Designing a minibinder against a MAPEG family protein

The target, a MAPEG family protein from Alphaproteobacteria: MFDRIVYVLLDLYFTGATLMSIELEMLVWVATMTLCLWIPYILPSTVIGGVMAALKRQGDEATPYPWTGRAKRAHNNAIENLIPFTAIVLVAHMAEISNETTQLAAIAYFWFRAVHYVFYTLGIPILRTLSFFGGWLAQLCIAYQILSL

The starting binder, 69 residues long: SAAELLLAAFKAMVEILERIARNAGGDGDDDEIEDEFFMIMMMFMAMFPSLVTARLEARTEIERRLRRR

Predicted complex (target, then binder):
Amino acid sequence: MFDRIVYVLLDLYFTGATLMSIELEMLVWVATMTLCLWIPYILPSTVIGGVMAALKRQGDEATPYPWTGRAKRAHNNAIENLIPFTAIVLVAHMAEISNETTQLAAIAYFWFRAVHYVFYTLGIPILRTLSFFGGWLAQLCIAYQILSL
Amino acid sequence: SAAELLLAAFKAMVEILERIARNAGGDGDDDEIEDEFFMIMMMFMAMFPSLVTARLEARTEIERRLRRR
Repeated sequence: MFDRIVYVLLDLYFTGATLMSIELEMLVWVATMTLCLWIPYILPSTVIGGVMAALKRQGDEATPYPWTGRAKRAHNNAIENLIPFTAIVLVAHMAEISNETTQLAAIAYFWFRAVHYVFYTLGIPILRTLSFFGGWLAQLCIAYQILSL
Repeated sequence: SAAELLLAAFKAMVEILERIARNAGGDGDDDEIEDEFFMIMMMFMAMFPSLVTARLEARTEIERRLRRR
């Protein structure tokens, strides 16, 4: 049943329409992930302190654990870096630039952001830095494809 | 299937949260509770790559169907 529902939805998506580019789809996935990154560092205060305390938060409260503070900083970093990624991907789309390089770079950016959040939260500075550089290189790769026309 | 794994992961996260909430003022080892929240964060973060992988596989199937038409 679940497979048939997925099949029907995918088939309806097929009819009369082209697939959205991989770059745009990965932008949506990175943006959606970033939208949800508040959840891991808010959950401890919600579960331990109660829902009403969570609803009254103003954002300047101490986090329950050091890693929740790191997760909050990682979330802010993801937001900051989403801005140039969004601009670069949208410009590539408007310029009709899509090749194997830009497609792989967009996929790689998603993975580098996902692991960057985890490594930052874990407090592993070397892996955090490497994943940040990986994401940075993926963005530059896409920007290079645009600027080298 | 990816859907079954994601549902199982979601149910596991909810069960862990309910256990923590029942134990919040009681017998908890603070390090154990912290480790459980950390595990929930890891499970939560793993859901995004799993969804993306499933979607990219679905895109491949969509492209095969387009080529056959």

The site is mostly helical and hydrophobic. The binder's second helix lies along it, from target Tyr65 and Trp67 to target Glu25. Every structure and outcome here reflects a computer's view of the interface, not a laboratory measurement.

Each variant is compared with the parent sequence, the best design so far. Residues are the binder's unless marked as the target's.

1. What happens to complex formation with valine in place of Phe37, methionine for Phe38, aspartate for Phe44 and asparagine for Arg59? The phenylalanines cover hydrophobic surface including target Pro40, Val47 and Trp67; Arg59 pairs with target Glu25. Result: It is predicted to be strongly disfavoured. No reliable binding position emerges. Lost aromatic bulk and a charge facing nonpolar surface are plausible causes.

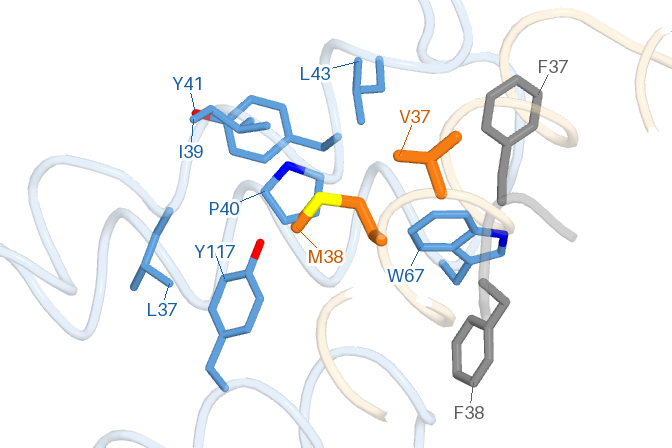
Val37 and Met38 overlaid on the parent's pose near target Pro40 and Trp67, with old side chains gray, new ones orange and target residues blue. In every panel, a dashed line is a polar contact in that particular model; the text goes by what most predictions agree on, which may be fewer bonds.

2. Is phenylalanine in place of Glu34, with lysine for Arg59, tyrosine for Ile62 and valine for Arg65, harmful or helpful? Glu34 hydrogen-bonds to target Trp67, Arg59 to the backbone of target Met20. Ile62 touches target Leu19; Arg65 has no steady partner. Result: Very harmful, by prediction. The binder's placement is again uncertain. Lysine keeps the charge but may not reproduce arginine's hydrogen bonding.

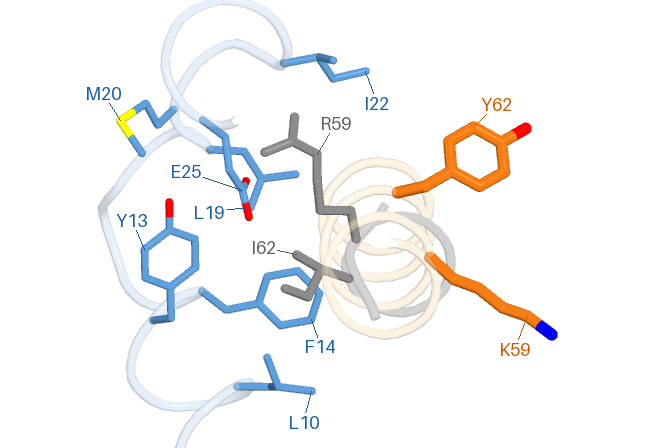
Lys59 and Tyr62 overlaid on the parent's pose near target Leu19, Met20 and Glu25.

3. Would the binder lose grip with arginine in place of Ala21, proline for Asp30, isoleucine for Phe38 and glycine for Pro49? Ala21 grazes target Val47, Asp30 is free, Phe38 meets target Trp67 and Leu122, and Pro49 meets target Trp111. Result: No, its predicted grip tightens, and all four substitutions enter the parent sequence. Ile38 keeps target Trp67, while Met41, Met45 and Phe48 gain target Leu122, Ala114 and Trp29 respectively. Removing a mid-helix proline may let the helix settle, though no substitution is tested alone.

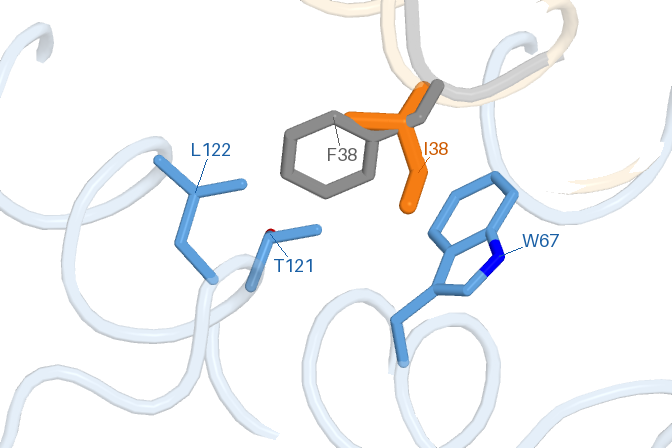
Isoleucine in place of Phe38, near target Trp67, Thr121 and Leu122.

4. How does complex formation respond to valine in place of Glu34, tyrosine for Ile38, asparagine for Phe48 and tryptophan for Val52? The first two touch target Trp67; the others flank target Trp29. Result: It is predicted to be heavily disfavoured. The model cannot place the binder with confidence. Asparagine may leave hydrophobic surface uncovered, and tryptophan may crowd it.

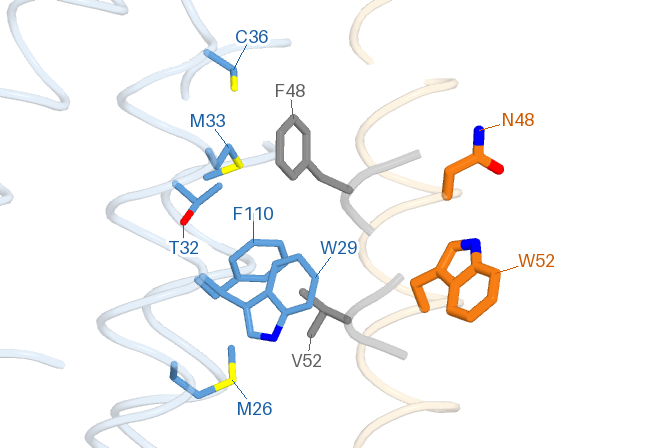
Asn48 and Trp52 overlaid on the parent's pose near target Trp29, Met33 and Phe110.

5. Does lysine in place of Asn23, with threonine for Ser50, harm or help the complex? Neither original steadily touches the target. Result: It is predicted to help, and both join the parent sequence. The new residues also stay clear, and Phe48 loses target Trp29, so contacts do not explain the gain.

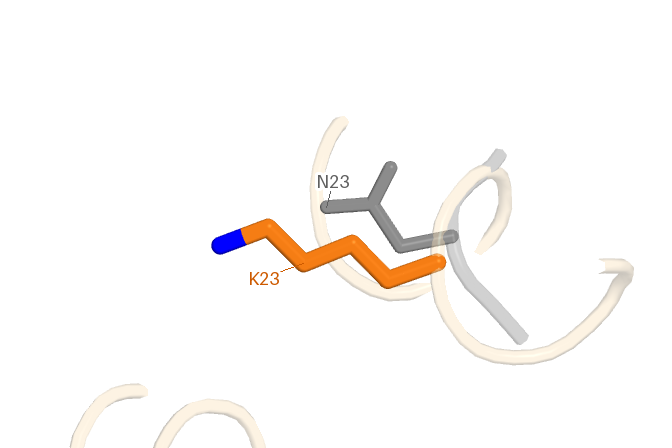
Lysine in place of Asn23, with no target residue close enough to draw.

6. Would grip loosen with lysine in place of Ala12, glutamate for Asp31, methionine for Ile38 and proline for Met41? The first two are free, Ile38 touches target Trp67, and Met41 lies against target Pro40, Tyr117, Thr121 and Leu122. Result: Yes, it is expected to loosen. Met38 adds target Leu122, but Pro41 loses that residue and target Tyr117. Proline's short reach and disruption of helical hydrogen bonding may be responsible.

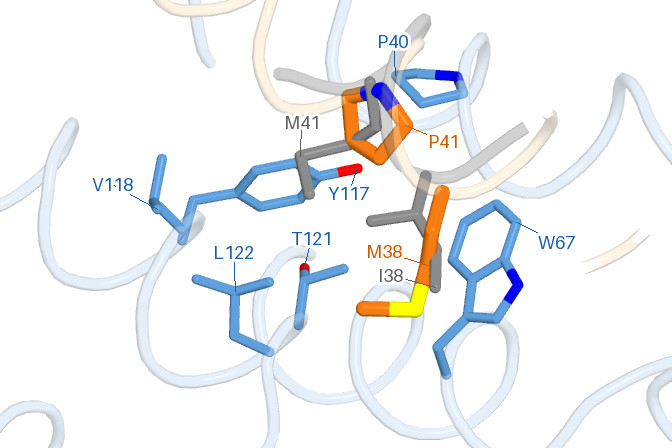
Pro41 and Met38 near target Pro40, Trp67 and Leu122.

7. What does methionine in place of Phe44, with glycine for Ile62, do to complex formation? Phe44 covers target Cys36, Ile39 and Pro40; Ile62 brushes target Leu19. Result: Formation is predicted to be disfavoured. Met44 keeps the same partners, while Gly62 has none. A flexible chain may pack less well than a ring, or glycine may weaken the helix.

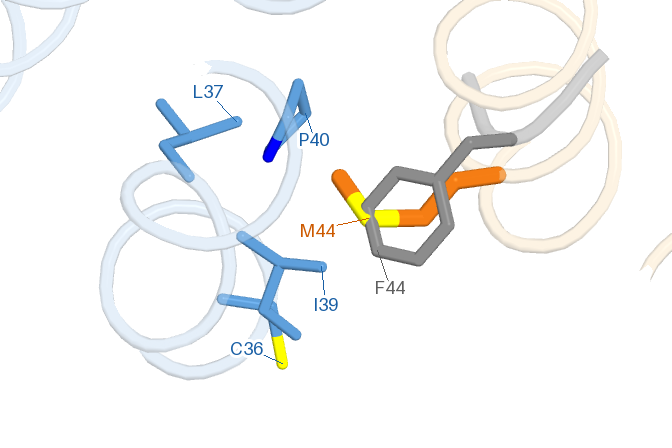
Methionine in place of Phe44, near target Cys36, Ile39 and Pro40.

8. Is alanine in place of Met47, with arginine for Leu66, harmful or helpful? Neither original has a steady target partner. Result: Neither; the prediction is roughly neutral, and the parent sequence stays. Ala47 remains free and Arg66 only skims target Thr18 and Leu19, suggesting that both positions are peripheral.

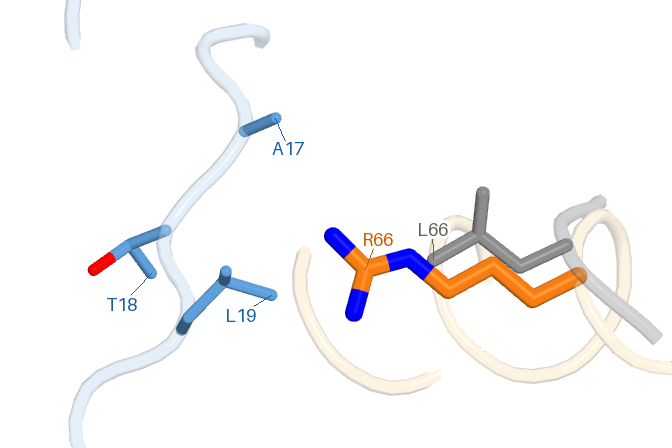
Arginine in place of Leu66 near target Thr18 and Leu19, with the old binder overlaid on the new pose.

9. Would the binder lose grip with asparagine in place of Phe44 and phenylalanine for Leu56? Phe44 sits on the patch around target Ile39; Leu56 touches target Ile107. Result: Yes, its predicted grip loosens greatly. Phe56 adds target Ile22, but Asn44 loses all steady contact. A small polar side chain probably cannot cover that nonpolar patch.

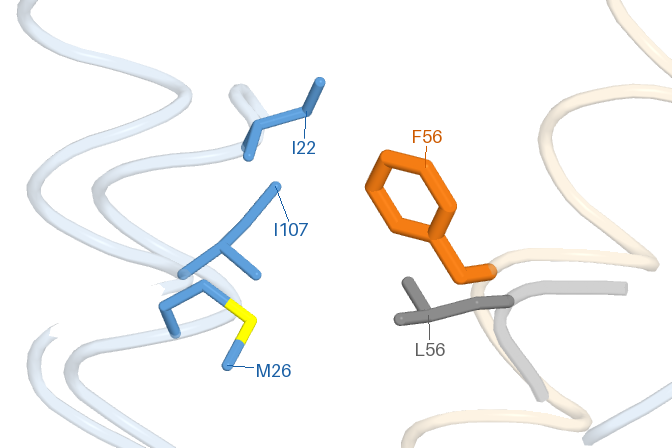
Phenylalanine in place of Leu56, near target Ile22, Met26 and Ile107.

10. How does complex formation fare with tyrosine in place of both Pro30 and Phe48, phenylalanine for Met41 and lysine for Arg55? In order, the originals graze target Tyr65, cover target Met33, meet target Tyr117 and pair with target Glu25. Result: It is predicted to be disfavoured. Tyr30 reaches target Ile48, Phe41 adds target Val118, Tyr48 hydrogen-bonds to the target backbone, and Lys55 keeps the salt bridge. However, Met45 loses target Met33 and Leu37, and Val52 loses target Met26. The larger side chains may displace their neighbours.

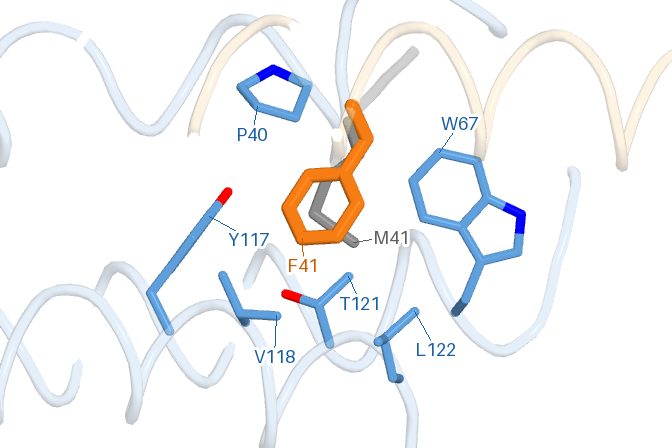
Phenylalanine in place of Met41, near target Pro40, Tyr117 and Val118.

11. Is phenylalanine in place of Ile33, with valine for Glu34, harmful or helpful? Ile33 brushes target Tyr65; Glu34 rests on target Tyr65 and Trp67. Result: Neither, by prediction, so the parent sequence stays. Phe33 touches only lightly, and Val34 keeps target Tyr65. Glutamate's charge seems dispensable here.

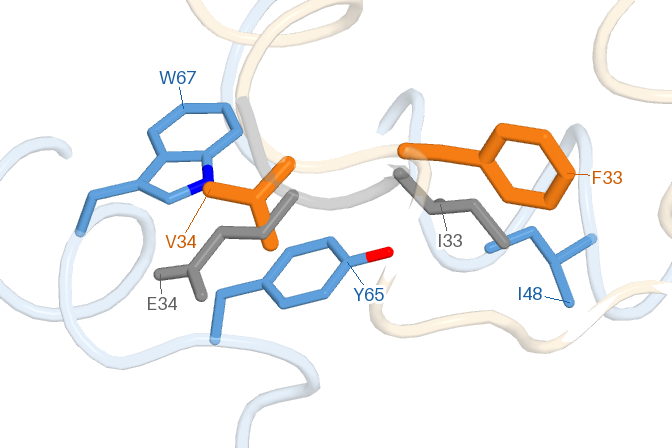
Val34 and Phe33 near target Ile48, Tyr65 and Trp67.

12. Would grip loosen with phenylalanine in place of Met42 and glutamate for Gly49? Met42 meets target Val118; Gly49 lies just within reach of target Phe110 and Trp111. Result: Yes, the modelled grip loosens. Phe42 adds target Leu122, and Glu49 presses against target Trp111. A charge beside that aromatic surface may cost more than the packing gains.

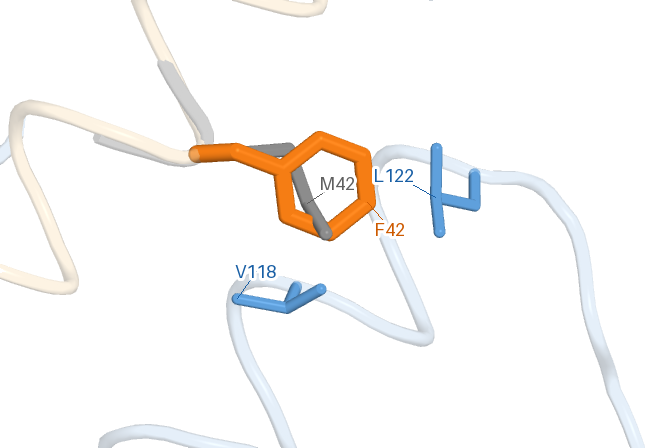
Phenylalanine in place of Met42, near target Val118 and Leu122.

13. What happens to complex formation with phenylalanine in place of both Met42 and Leu56, lysine for Arg55 and isoleucine for Leu66? The first three contact target Val118, Ile107 and Glu25 respectively; Leu66 is free. Result: It is predicted to be disfavoured. The salt bridge survives and both rings add contacts, but Phe56 gains target Met26 as Val52 loses it. Extra bulk may rearrange the packing without improving it.

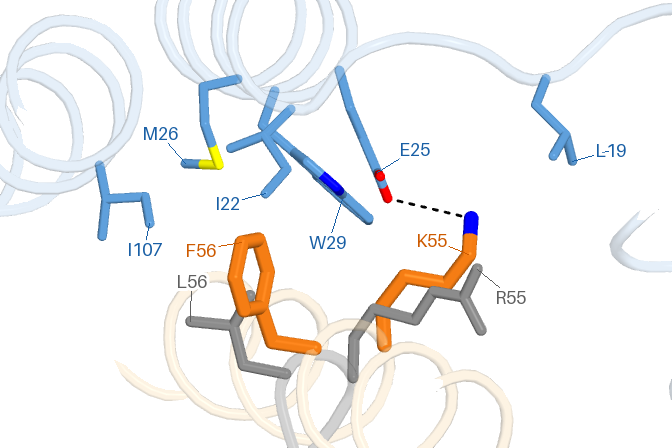
Lys55 and Phe56 near target Ile22, Glu25 and Met26.

14. Does tyrosine in place of Phe37, with serine for Met41 and phenylalanine for both Thr53 and Ile62, harm or help? Phe37 spans target Leu43, Pro44, Val47, Ile48, Tyr65 and Trp67, and Met41 sits between target Pro40 and Tyr117. Thr53 and Ile62 graze target Trp111 and Leu19 respectively. Result: It is predicted to do great harm. Tyr37 loses target Leu43 and Val47, and Ser41 makes only faint contact. The new phenylalanines both touch the target, but probably cannot offset the weakened hydrophobic core.

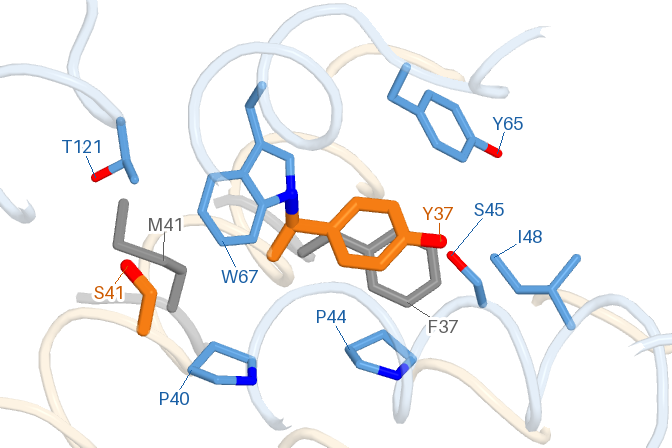
Tyr37 and Ser41 near target Pro40, Pro44 and Trp67.

15. Would the binder lose grip with glutamate in place of Ala8, phenylalanine for both Met41 and Met42, and methionine for Phe44? Ala8 is free; the others cover surface including target Cys36, Pro40 and Val118. Result: No, its predicted grip stays about the same, and the parent sequence is kept. Phe41 gains target Trp67 and Val118, Phe42 shifts to target Leu122, and Met44 loses target Cys36. These hydrophobic exchanges may balance out.

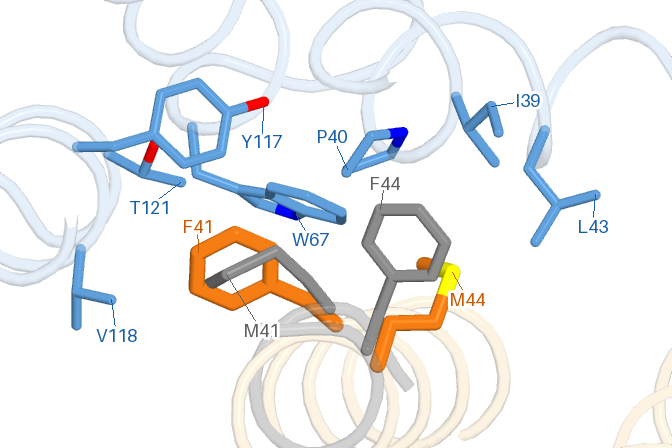
Phe41 and Met44 near target Ile39, Pro40 and Trp67.

16. How does complex formation respond to tyrosine in place of Ile38, methionine for Phe44, and leucine for both Phe48 and Arg59? Ile38 touches target Trp67, both phenylalanines meet target Cys36, and Arg59 binds target Glu25 and the Met20 backbone. Result: It is predicted to be strongly disfavoured. Tyr38 hydrogen-bonds to target Arg70, but Met44 and Leu48 both lose target Cys36, and Leu59 cannot make arginine's polar bonds. Those losses probably outweigh the gain.

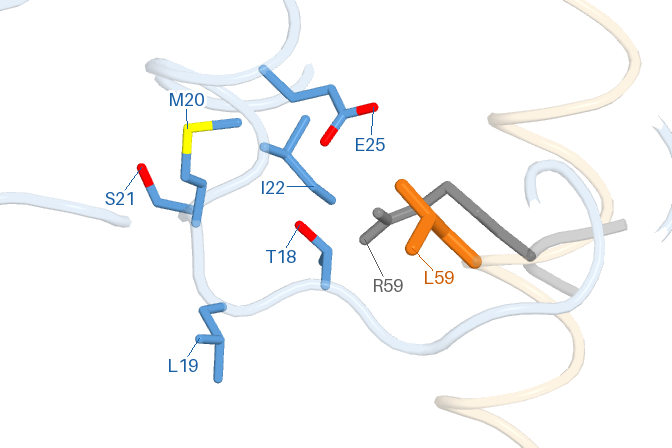
Leucine in place of Arg59, near target Thr18, Met20 and Glu25.

The best design is variant 5, which also carries the substitutions of variant 3. It is predicted to bind far better than the starting binder, and its interface is modelled with confidence.

Final sequence: SAAELLLAAFKAMVEILERIRRKAGGDGDPDEIEDEFIMIMMMFMAMFGTLVTARLEARTEIERRLRRR

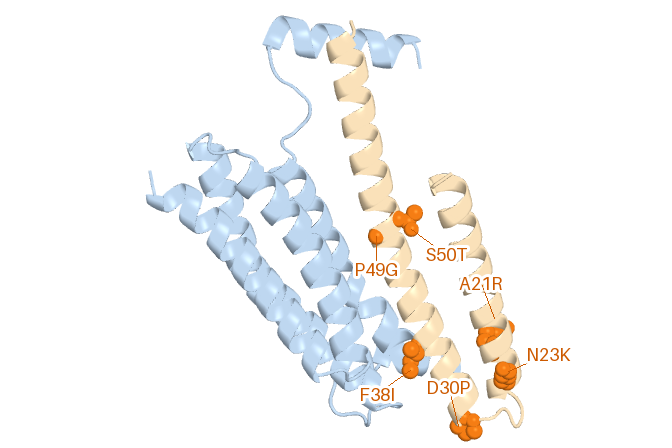
The final complex, with the target pale blue, the binder pale orange and side chains that differ from the start as orange spheres.

The predictions favour a helix with a continuous hydrophobic face, although the grouped substitutions leave each position's share uncertain. Phe37 covers the surface around target Val47 and Trp67, Phe44 covers target Cys36, Ile39 and Pro40, and Phe48 covers target Thr32 and Met33. Met41 and Met45, both against target Tyr117, fill the space between them, and Val52 meets target Trp29 and Phe110. Positions 41 and 44 appear to need large nonpolar side chains, with some room to exchange methionine and phenylalanine.

Near target Glu25, the predictions favour arginine at 55 and 59; every variant that replaces Arg59 fares much worse. Positions 33, 34, 47 and 66 look more tolerant. They argue against small or polar residues on the hydrophobic face, proline in mid-helix, glutamate at 49, and extra bulk at 52 or 56, even where it adds contacts.